The starting design is a nanobody modelled against the strands and loops of its target, a DUF3892 domain-containing protein from Micrococcales.

Target: MADAEIKNVRKNREGDITHVGVTGRWVWTVAQVVSSVEAGSNTFYVMCPRRANVIVAKTARGYKFLKTTADTTTKNNLDSLPPL

Starting nanobody: EVQLLESGGGEVQPGGSLRLSCAASGFTISDNPMSWYRQAPGKQREWVSTIFEDGDAIYAESVKGRFTISRDNAKNTLYLQMSSLRAEDTAVYYCATGLPPPGPGSPDGPAYWGQGTLVTVKP

The two are predicted to dock like this:
């Protein structure tokens, strides 16, 4: 089990995060991270500037997405990361 | 079984061109981000370029404008077109995927690597 920092994200035209990782080191799709977190295979975090853990959340329709434990109703810490 | 096999390396003169290939098996390259890395003798492995599923690409600053990553989905093959080659481009070039291995895997680097292909740019 690794505890991996996410430093970079890639977004689609709608602004949804589609990929996360560290430019030049690793790139996973959101689906790969969701699968890894739900299986208990790895943990993920961001530094903004303090550690915030990445968790899986669901929309009302059941679609899974990533957020952090330090997110607020108006701030998504993954959205503020530099692009991949 | 996931396998990546690079080819197309060789010796070239400065300013020359080469096209590297990476034949993939065991997975579909168009479903995943795919990358090229390189390692010069005595140096750490460095990232060169990544192509995403939609065909968009990003490049290390040192190769922008000189290298082009591409793929042929029908052949399940990744390419790196290198031009305006310089002595500092001499390295073993690896293709890589971020696919997690079966079972517990780490995201701290690409999960699968090829064996590499040597590019030598003569002085």
């Amino acid at each position: 089990m690794a505890d991996a920092e996410i430093k970079n994200v890639r977004k689609n035209r709608e602004g949804d995060i589609t990929h996360v990782g560290v430019t030049g080191r690793w790139v996973w799709t959101v689906a790969q991270v969701v699968s890894s977190v739900e299986a208990g295979s790895n943990t993920f975090y961001v530094m903004c500037p303090r550690r915030a853990n990445v968790i899986v959340a669901k929309t009302a329709r059941g679609y899974k997405f990533l957020k952090t434990t330090a997110d607020t109703t108006t701030k998504n810490n993954l959205d503020s990361l530099p692009p991949l | 079984e996931v396998q990546l096999l690079e080819s197309g390396g060789g010796e070239v003169q400065p300013g020359g061109s080469l096209r590297l290939s990476c034949a993939a098996s065991g997975f579909t390259i168009s479903d995943n981000p795919m990358s090229w890395y390189r390692q010069a003798p005595g140096k750490q492995r460095e990232w060169v370029s990544t192509i995403f599923e939609d065909g968009d690409a990003i490049y290390a600053e040192s190769v922008k404008g000189r290298f082009t990553i591409s793929r042929d989905n029908a052949k399940n093959t990744l390419y790196l077109q290198m031009s305006s080659l310089r002595a500092e481009d001499t390295a073993v070039y690896y293709c890589a995927t971020g696919l997690p291995p079966p079972g517990p895997g780490s995201p701290d680097g690409p999960a699968y690597w090829g064996q590499g292909t040597l590019v030598t740019v003569k002085p």

Every structure and outcome here is computed; none was measured. Numbering runs sequentially along each chain, without an antibody scheme, and all swaps are in the binder.

In CDR1, Pro33 rests on target Val27. In CDR2, Phe52 lies against target Arg10 and His19, while binder Asp54 and Asp56 form salt bridges with that arginine. CDR3 reaches target Trp26 and Trp28, and framework Trp47 covers target Thr23 and Gly24.

## Mutant 1

Problem: Are Phe52→Arg and Ser106→Leu likely to strengthen binding?

Solution: No, they probably weaken it greatly. No reliable pose emerges. Arginine at 52 may repel target Arg10, though Ser106, which only grazed the target, changes too.

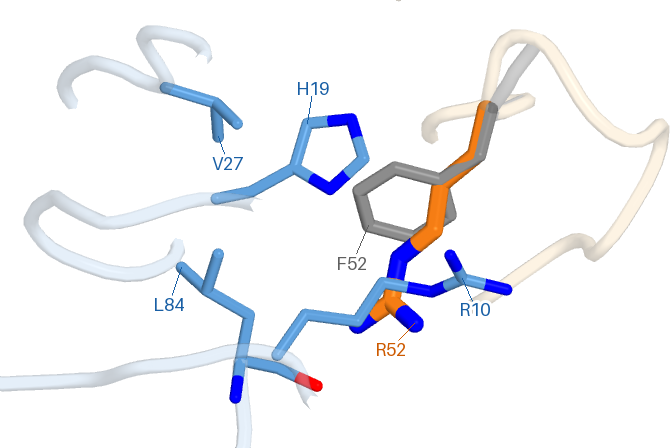
Phe52→Arg overlaid near target Arg10 and His19, with the old side chain gray, the new orange and target residues blue. Each close-up shows one of several predicted models, with close polar atoms joined by dashes; a bond that most other predictions lack is treated as absent in the text.

## Mutant 2

Problem: Which way does affinity move with Pro107→Ala?

Solution: Sharply downward, in the prediction. Pro107 nestled among target Ala4, Trp26, Trp28, Asn42 and Phe44. Alanine leaves the placement uncertain, presumably because it lacks the ring that fits aromatic faces and stiffens the loop.

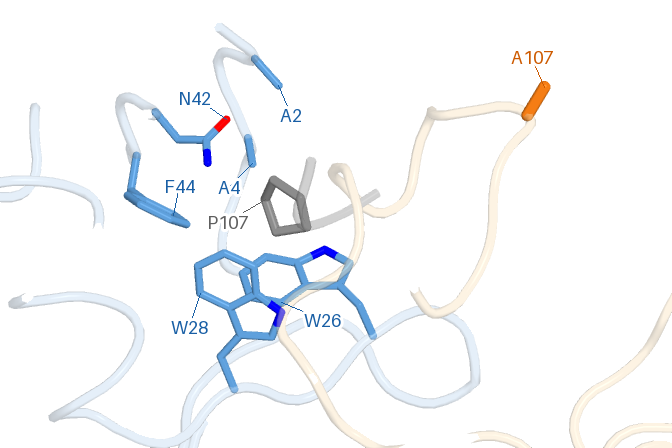
Pro107→Ala overlaid near target Trp26, Trp28 and Phe44.

## Mutant 3

Problem: True or false: Glu53→Gln with Pro100→Tyr changes binding very little.

Solution: False; predicted binding deteriorates badly. Glu53 hydrogen-bonded to target His19, and Pro100 leaned on target Trp28 and Gln32. The mutant has no dependable pose, and either swap could be responsible.

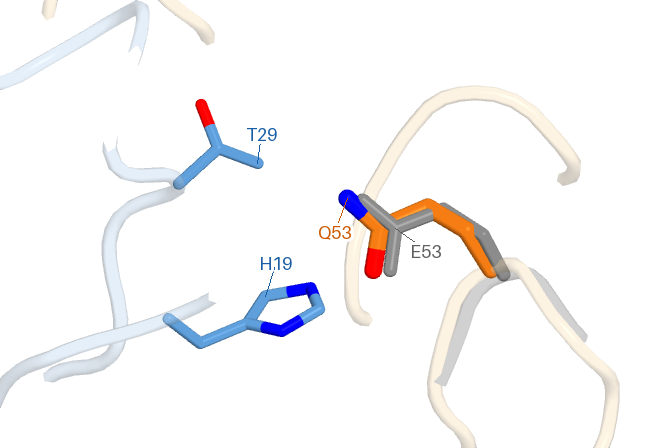
Glu53→Gln overlaid near target His19 and Thr29.

## Mutant 4

Problem: Give a verdict on Glu53→Leu with Asp108→Trp: tighter, looser or the same?

Solution: Much looser, as modelled, with no trustworthy placement. Hydrophobic replacements cannot reproduce Glu53's hydrogen bond to target His19 or Asp108's salt bridge to target Arg25, which may explain the loss.

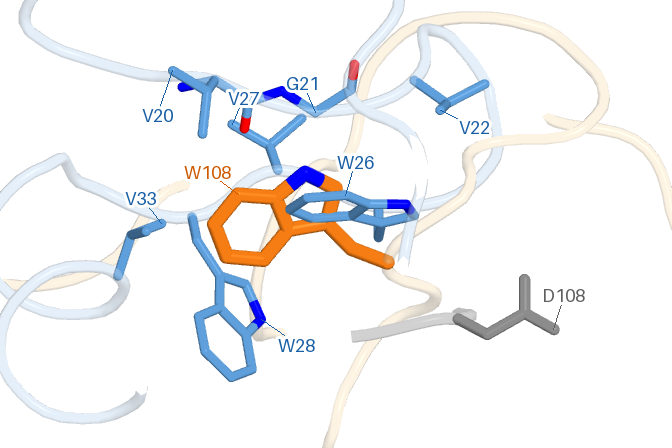
Asp108→Trp overlaid near target Trp26, Val27 and Trp28.

## Mutant 5

Problem: Should Phe52→Glu with Gly109→Trp strengthen binding?

Solution: No, a large loss is predicted, and the pose is unresolved. Glutamate could pair with target Arg10 but sacrifices aromatic packing. Tryptophan may also crowd target Arg25 and Trp26, which Gly109 merely brushed.

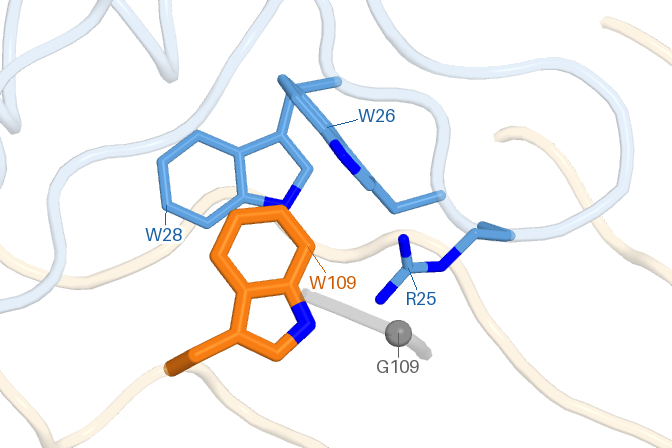
Gly109→Trp overlaid near target Arg25, Trp26 and Trp28.

## Mutant 6

Problem: Where does Pro100→Leu take affinity?

Solution: Downward, by the model, which cannot place the binder reliably. Leucine is hydrophobic too, so proline's shape or rigidity probably matters beside target Trp28 and Gln32.

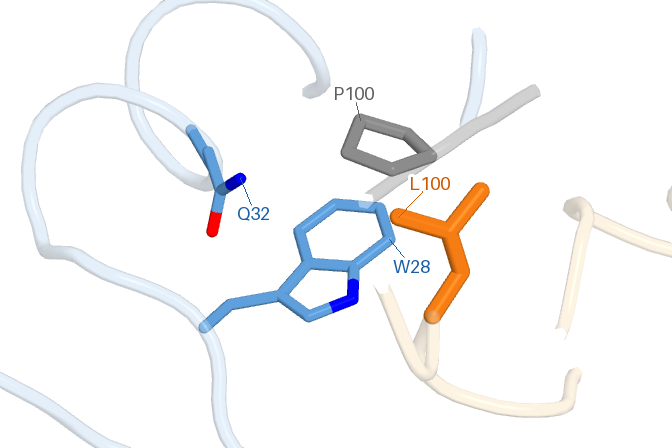
Pro100→Leu overlaid near target Trp28 and Gln32.

## Mutant 7

Problem: True or false: Phe52→Tyr with Leu99→Tyr leaves binding much the same.

Solution: False; computed binding worsens. One swap adds a hydroxyl to the ring beside target Arg10 and His19; the other enlarges a residue that skimmed target Gln32. With the pose uncertain, the contacts offer no explanation.

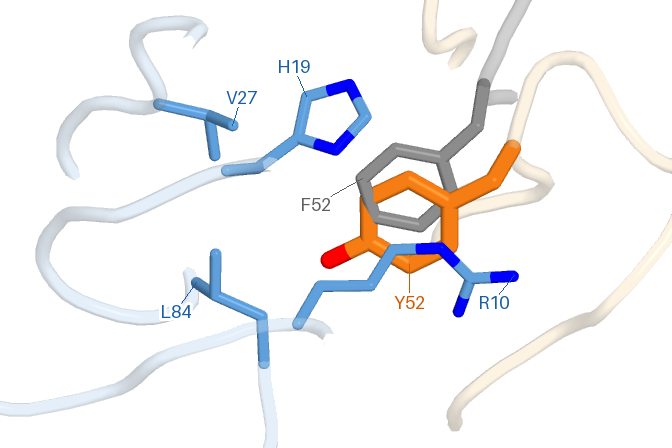
Phe52→Tyr with target Arg10, His19 and Val27.

## Mutant 8

Problem: Tighter, looser or the same with Pro33→Ala and Pro100→Thr?

Solution: Far looser, in the prediction, with no settled pose. Removing both prolines may slacken two loops and reduce packing against target Val27, Trp28 and Gln32.

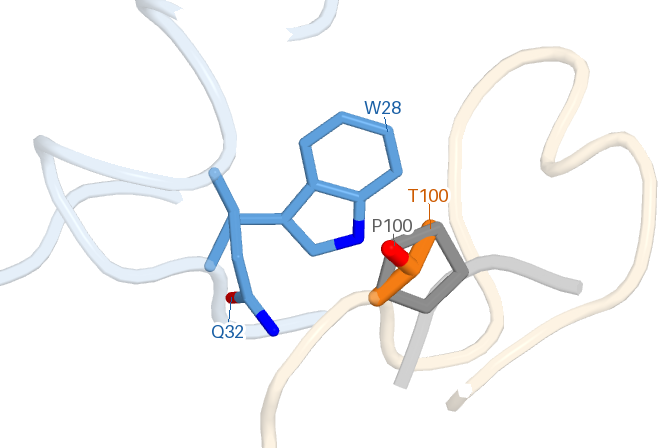
Pro100→Thr with target Trp28 and Gln32.

## Mutant 9

Problem: Are Pro33→Glu and Gly105→Ser likely to improve binding?

Solution: No, it is expected to weaken greatly, and the placement is unreliable. A charge probably suits hydrophobic target Val27 poorly. Replacing Gly105 could also disturb its backbone hydrogen bond to target Asn42.

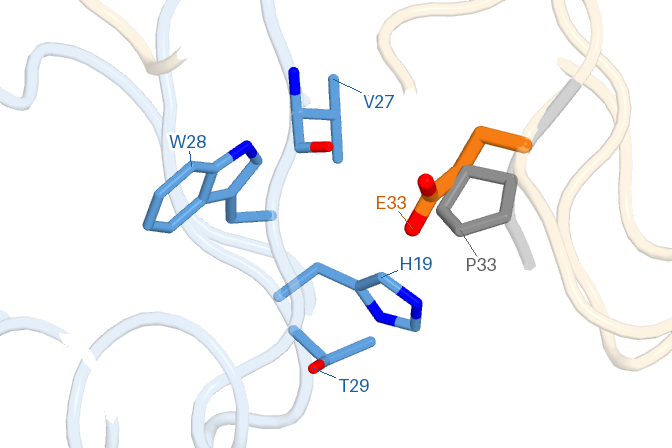
Pro33→Glu with target His19, Val27 and Thr29.

## Mutant 10

Problem: In which direction does Pro33→Val move affinity?

Solution: Upward, as predicted, making this the running best. Valine keeps the contact with target Val27, although binder Glu53 and Pro100 stop packing against target His19 and Gln32, respectively. Its branched side chain may fit better, but the contacts alone do not explain the gain.

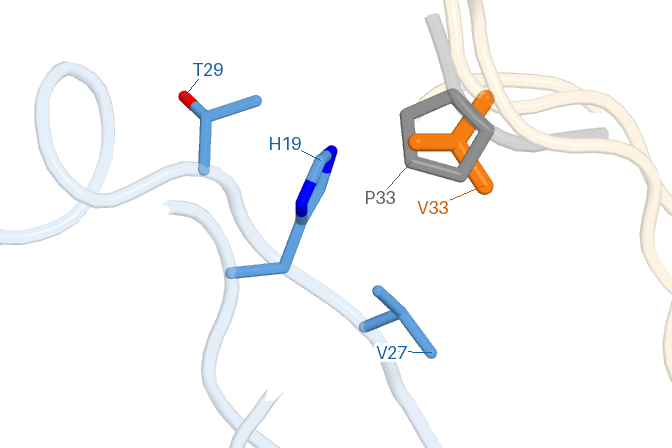
Pro33→Val with target His19, Val27 and Thr29.

## Mutant 11

Problem: True or false: compared with the running best, Gly103→Ser with Gly105→Ser changes binding very little.

Solution: False; modelled binding declines. Before and after, position 103 has no lasting target contact and 105 only glancing ones. Yet the binder shifts and its Pro107 loses target Trp28 and Phe44, suggesting an effect through loop shape.

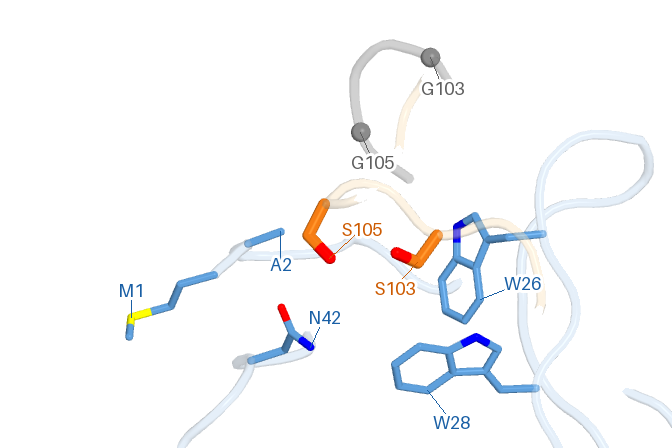
Gly103→Ser and Gly105→Ser overlaid near target Trp26, Trp28 and Asn42.

## Mutant 12

Problem: What is the verdict on Leu99→Trp with Gly105→Trp: tighter, looser or the same?

Solution: Looser, as computed. Position 99 trades target Trp28 for Gly24, Arg25 and Trp26, while binder Trp105 makes only light contact. The binder moves and its Pro107 loses target Trp26 and Phe44, which may outweigh the new packing.

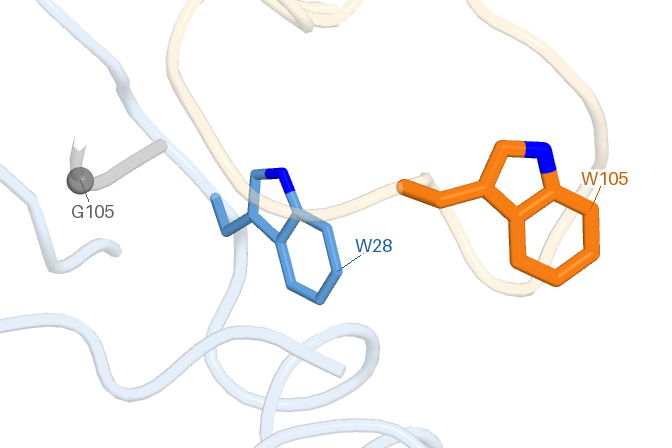
Gly105→Trp overlaid near target Trp28.

## Mutant 13

Problem: Is stronger binding likely with Phe52→Ile and Gly105→Lys?

Solution: No, much weaker binding is predicted, without a credible pose. Isoleucine offers target Arg10 and His19 no flat ring, and lysine may restrict the CDR3 backbone. Their effects cannot be separated.

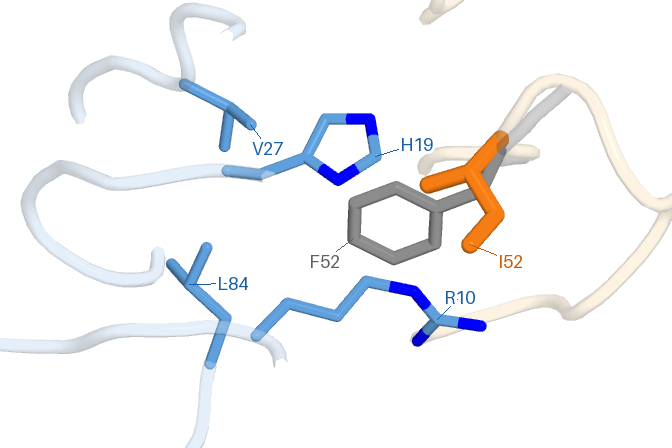
Phe52→Ile overlaid near target Arg10 and His19.

## Mutant 14

Problem: Which way does affinity go with Gly105→Ser alone?

Solution: Downward, in the model. Faint contacts with target Ala4, Glu5 and Trp26 give way to faint ones with target Met1 and Ala2. Serine may cost flexibility here without gaining a firm partner.

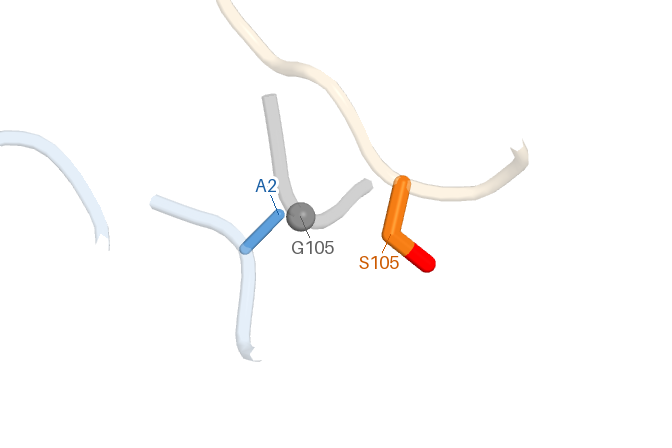
Gly105→Ser overlaid near target Ala2.

## Mutant 15

Problem: True or false: Gly103→Ser alone hardly affects binding.

Solution: False; predicted binding deteriorates. Neither residue steadily touches the target, but the pose changes and binder Pro107 loses target Trp26, Trp28 and Phe44. Glycine may permit a bend that seats this proline.

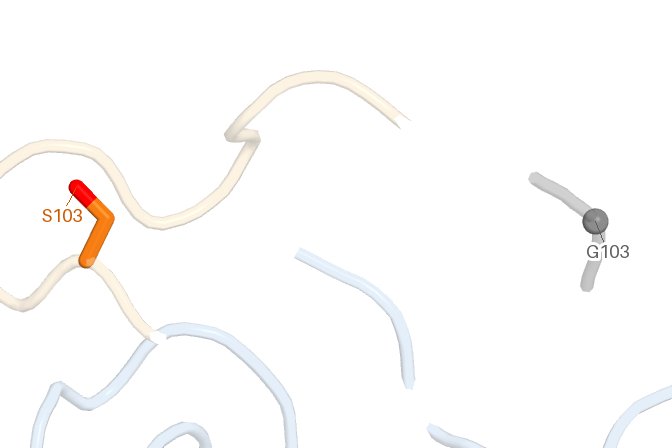
Gly103→Ser overlaid, with no target residue near enough to draw.

## Mutant 16

Problem: Do Phe52→Gln and Asp108→Tyr make binding tighter, looser or the same?

Solution: Far looser, by prediction, with no convincing placement. In the running best, Asp108 hydrogen-bonds to target Met1 and, through its backbone, to target Asn42. Tyrosine might disrupt these, while glutamine removes the ring facing target Arg10 and His19.

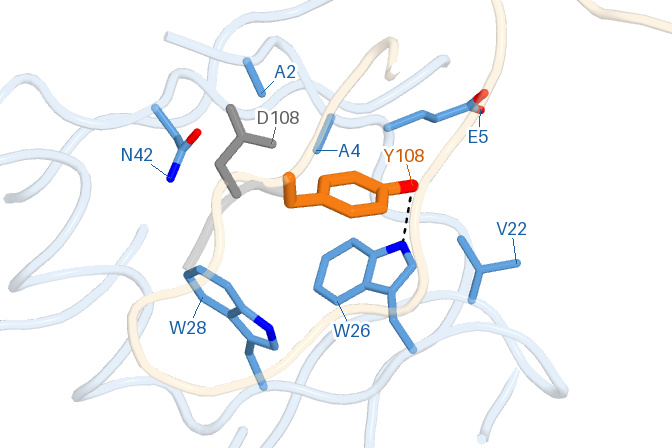
Asp108→Tyr with target Trp26, Trp28 and Asn42.

## Mutant 17

Problem: Are Gly98→Asp and Gly105→Ser likely to strengthen binding?

Solution: Yes, a large gain is predicted, and both swaps join the running best. Gly98 grazed target Val27; Asp98 also brushes target Trp28 and Gln32. The backbones of binder Ser105 and Pro107 hydrogen-bond to target Asn42 and Trp26, respectively, restoring links seen in the starting design. Since Gly105→Ser alone fares worse, Asp98 makes the difference here, perhaps by reshaping the loop. Whether it would help without Ser105 is untested.

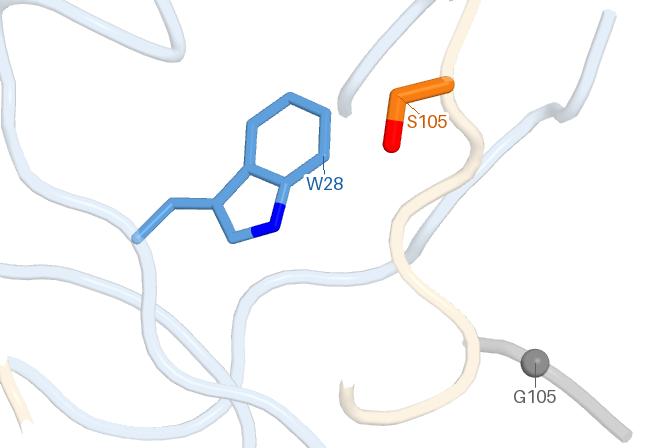
Gly105→Ser overlaid near target Trp28.

## What this target wants

The best design carries Pro33→Val, Gly98→Asp and Gly105→Ser. Its interface is confidently modelled, and its predicted binding far exceeds the starting design's.

Final nanobody: EVQLLESGGGEVQPGGSLRLSCAASGFTISDNVMSWYRQAPGKQREWVSTIFEDGDAIYAESVKGRFTISRDNAKNTLYLQMSSLRAEDTAVYYCATDLPPPGPSSPDGPAYWGQGTLVTVKP

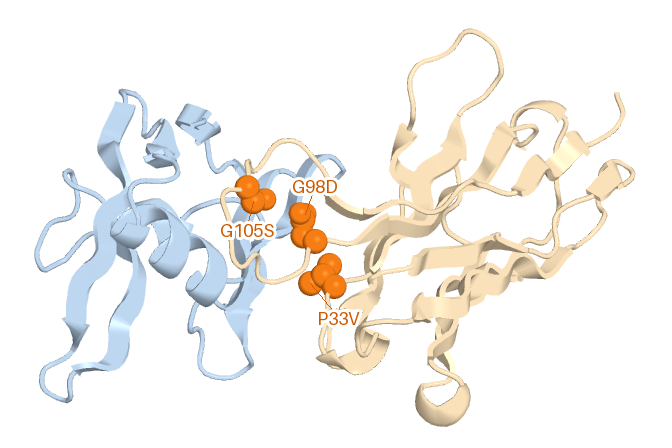
The final complex, with the target pale blue, the binder pale orange and side chains that differ from the start as orange spheres.

The predictions favor proline at binder position 107, seated against target Ala4, Trp26, Trp28 and Phe44. Around it, they favor keeping binder Pro100 and Gly103 and pairing Asp98 with Ser105, whose backbone reaches target Asn42. Position 33 does best with a compact hydrophobic valine against target Val27.

In CDR2, the favored design keeps Phe52 against target Arg10 and His19, acids at 54 and 56 for that arginine, and Glu53 hydrogen-bonded to that histidine. Every mutant altering 52 or 53 fares worse, though always with a second swap. Binder Trp47 covers target Thr23 and Gly24, and binder Ile58 meets target Leu84; like 54 and 56, these positions are never varied.

The predictions argue against shrinking Pro107, introducing serine alone at 103 or 105, and adding bulky side chains to CDR3, where loop shape appears to matter as much as direct contact.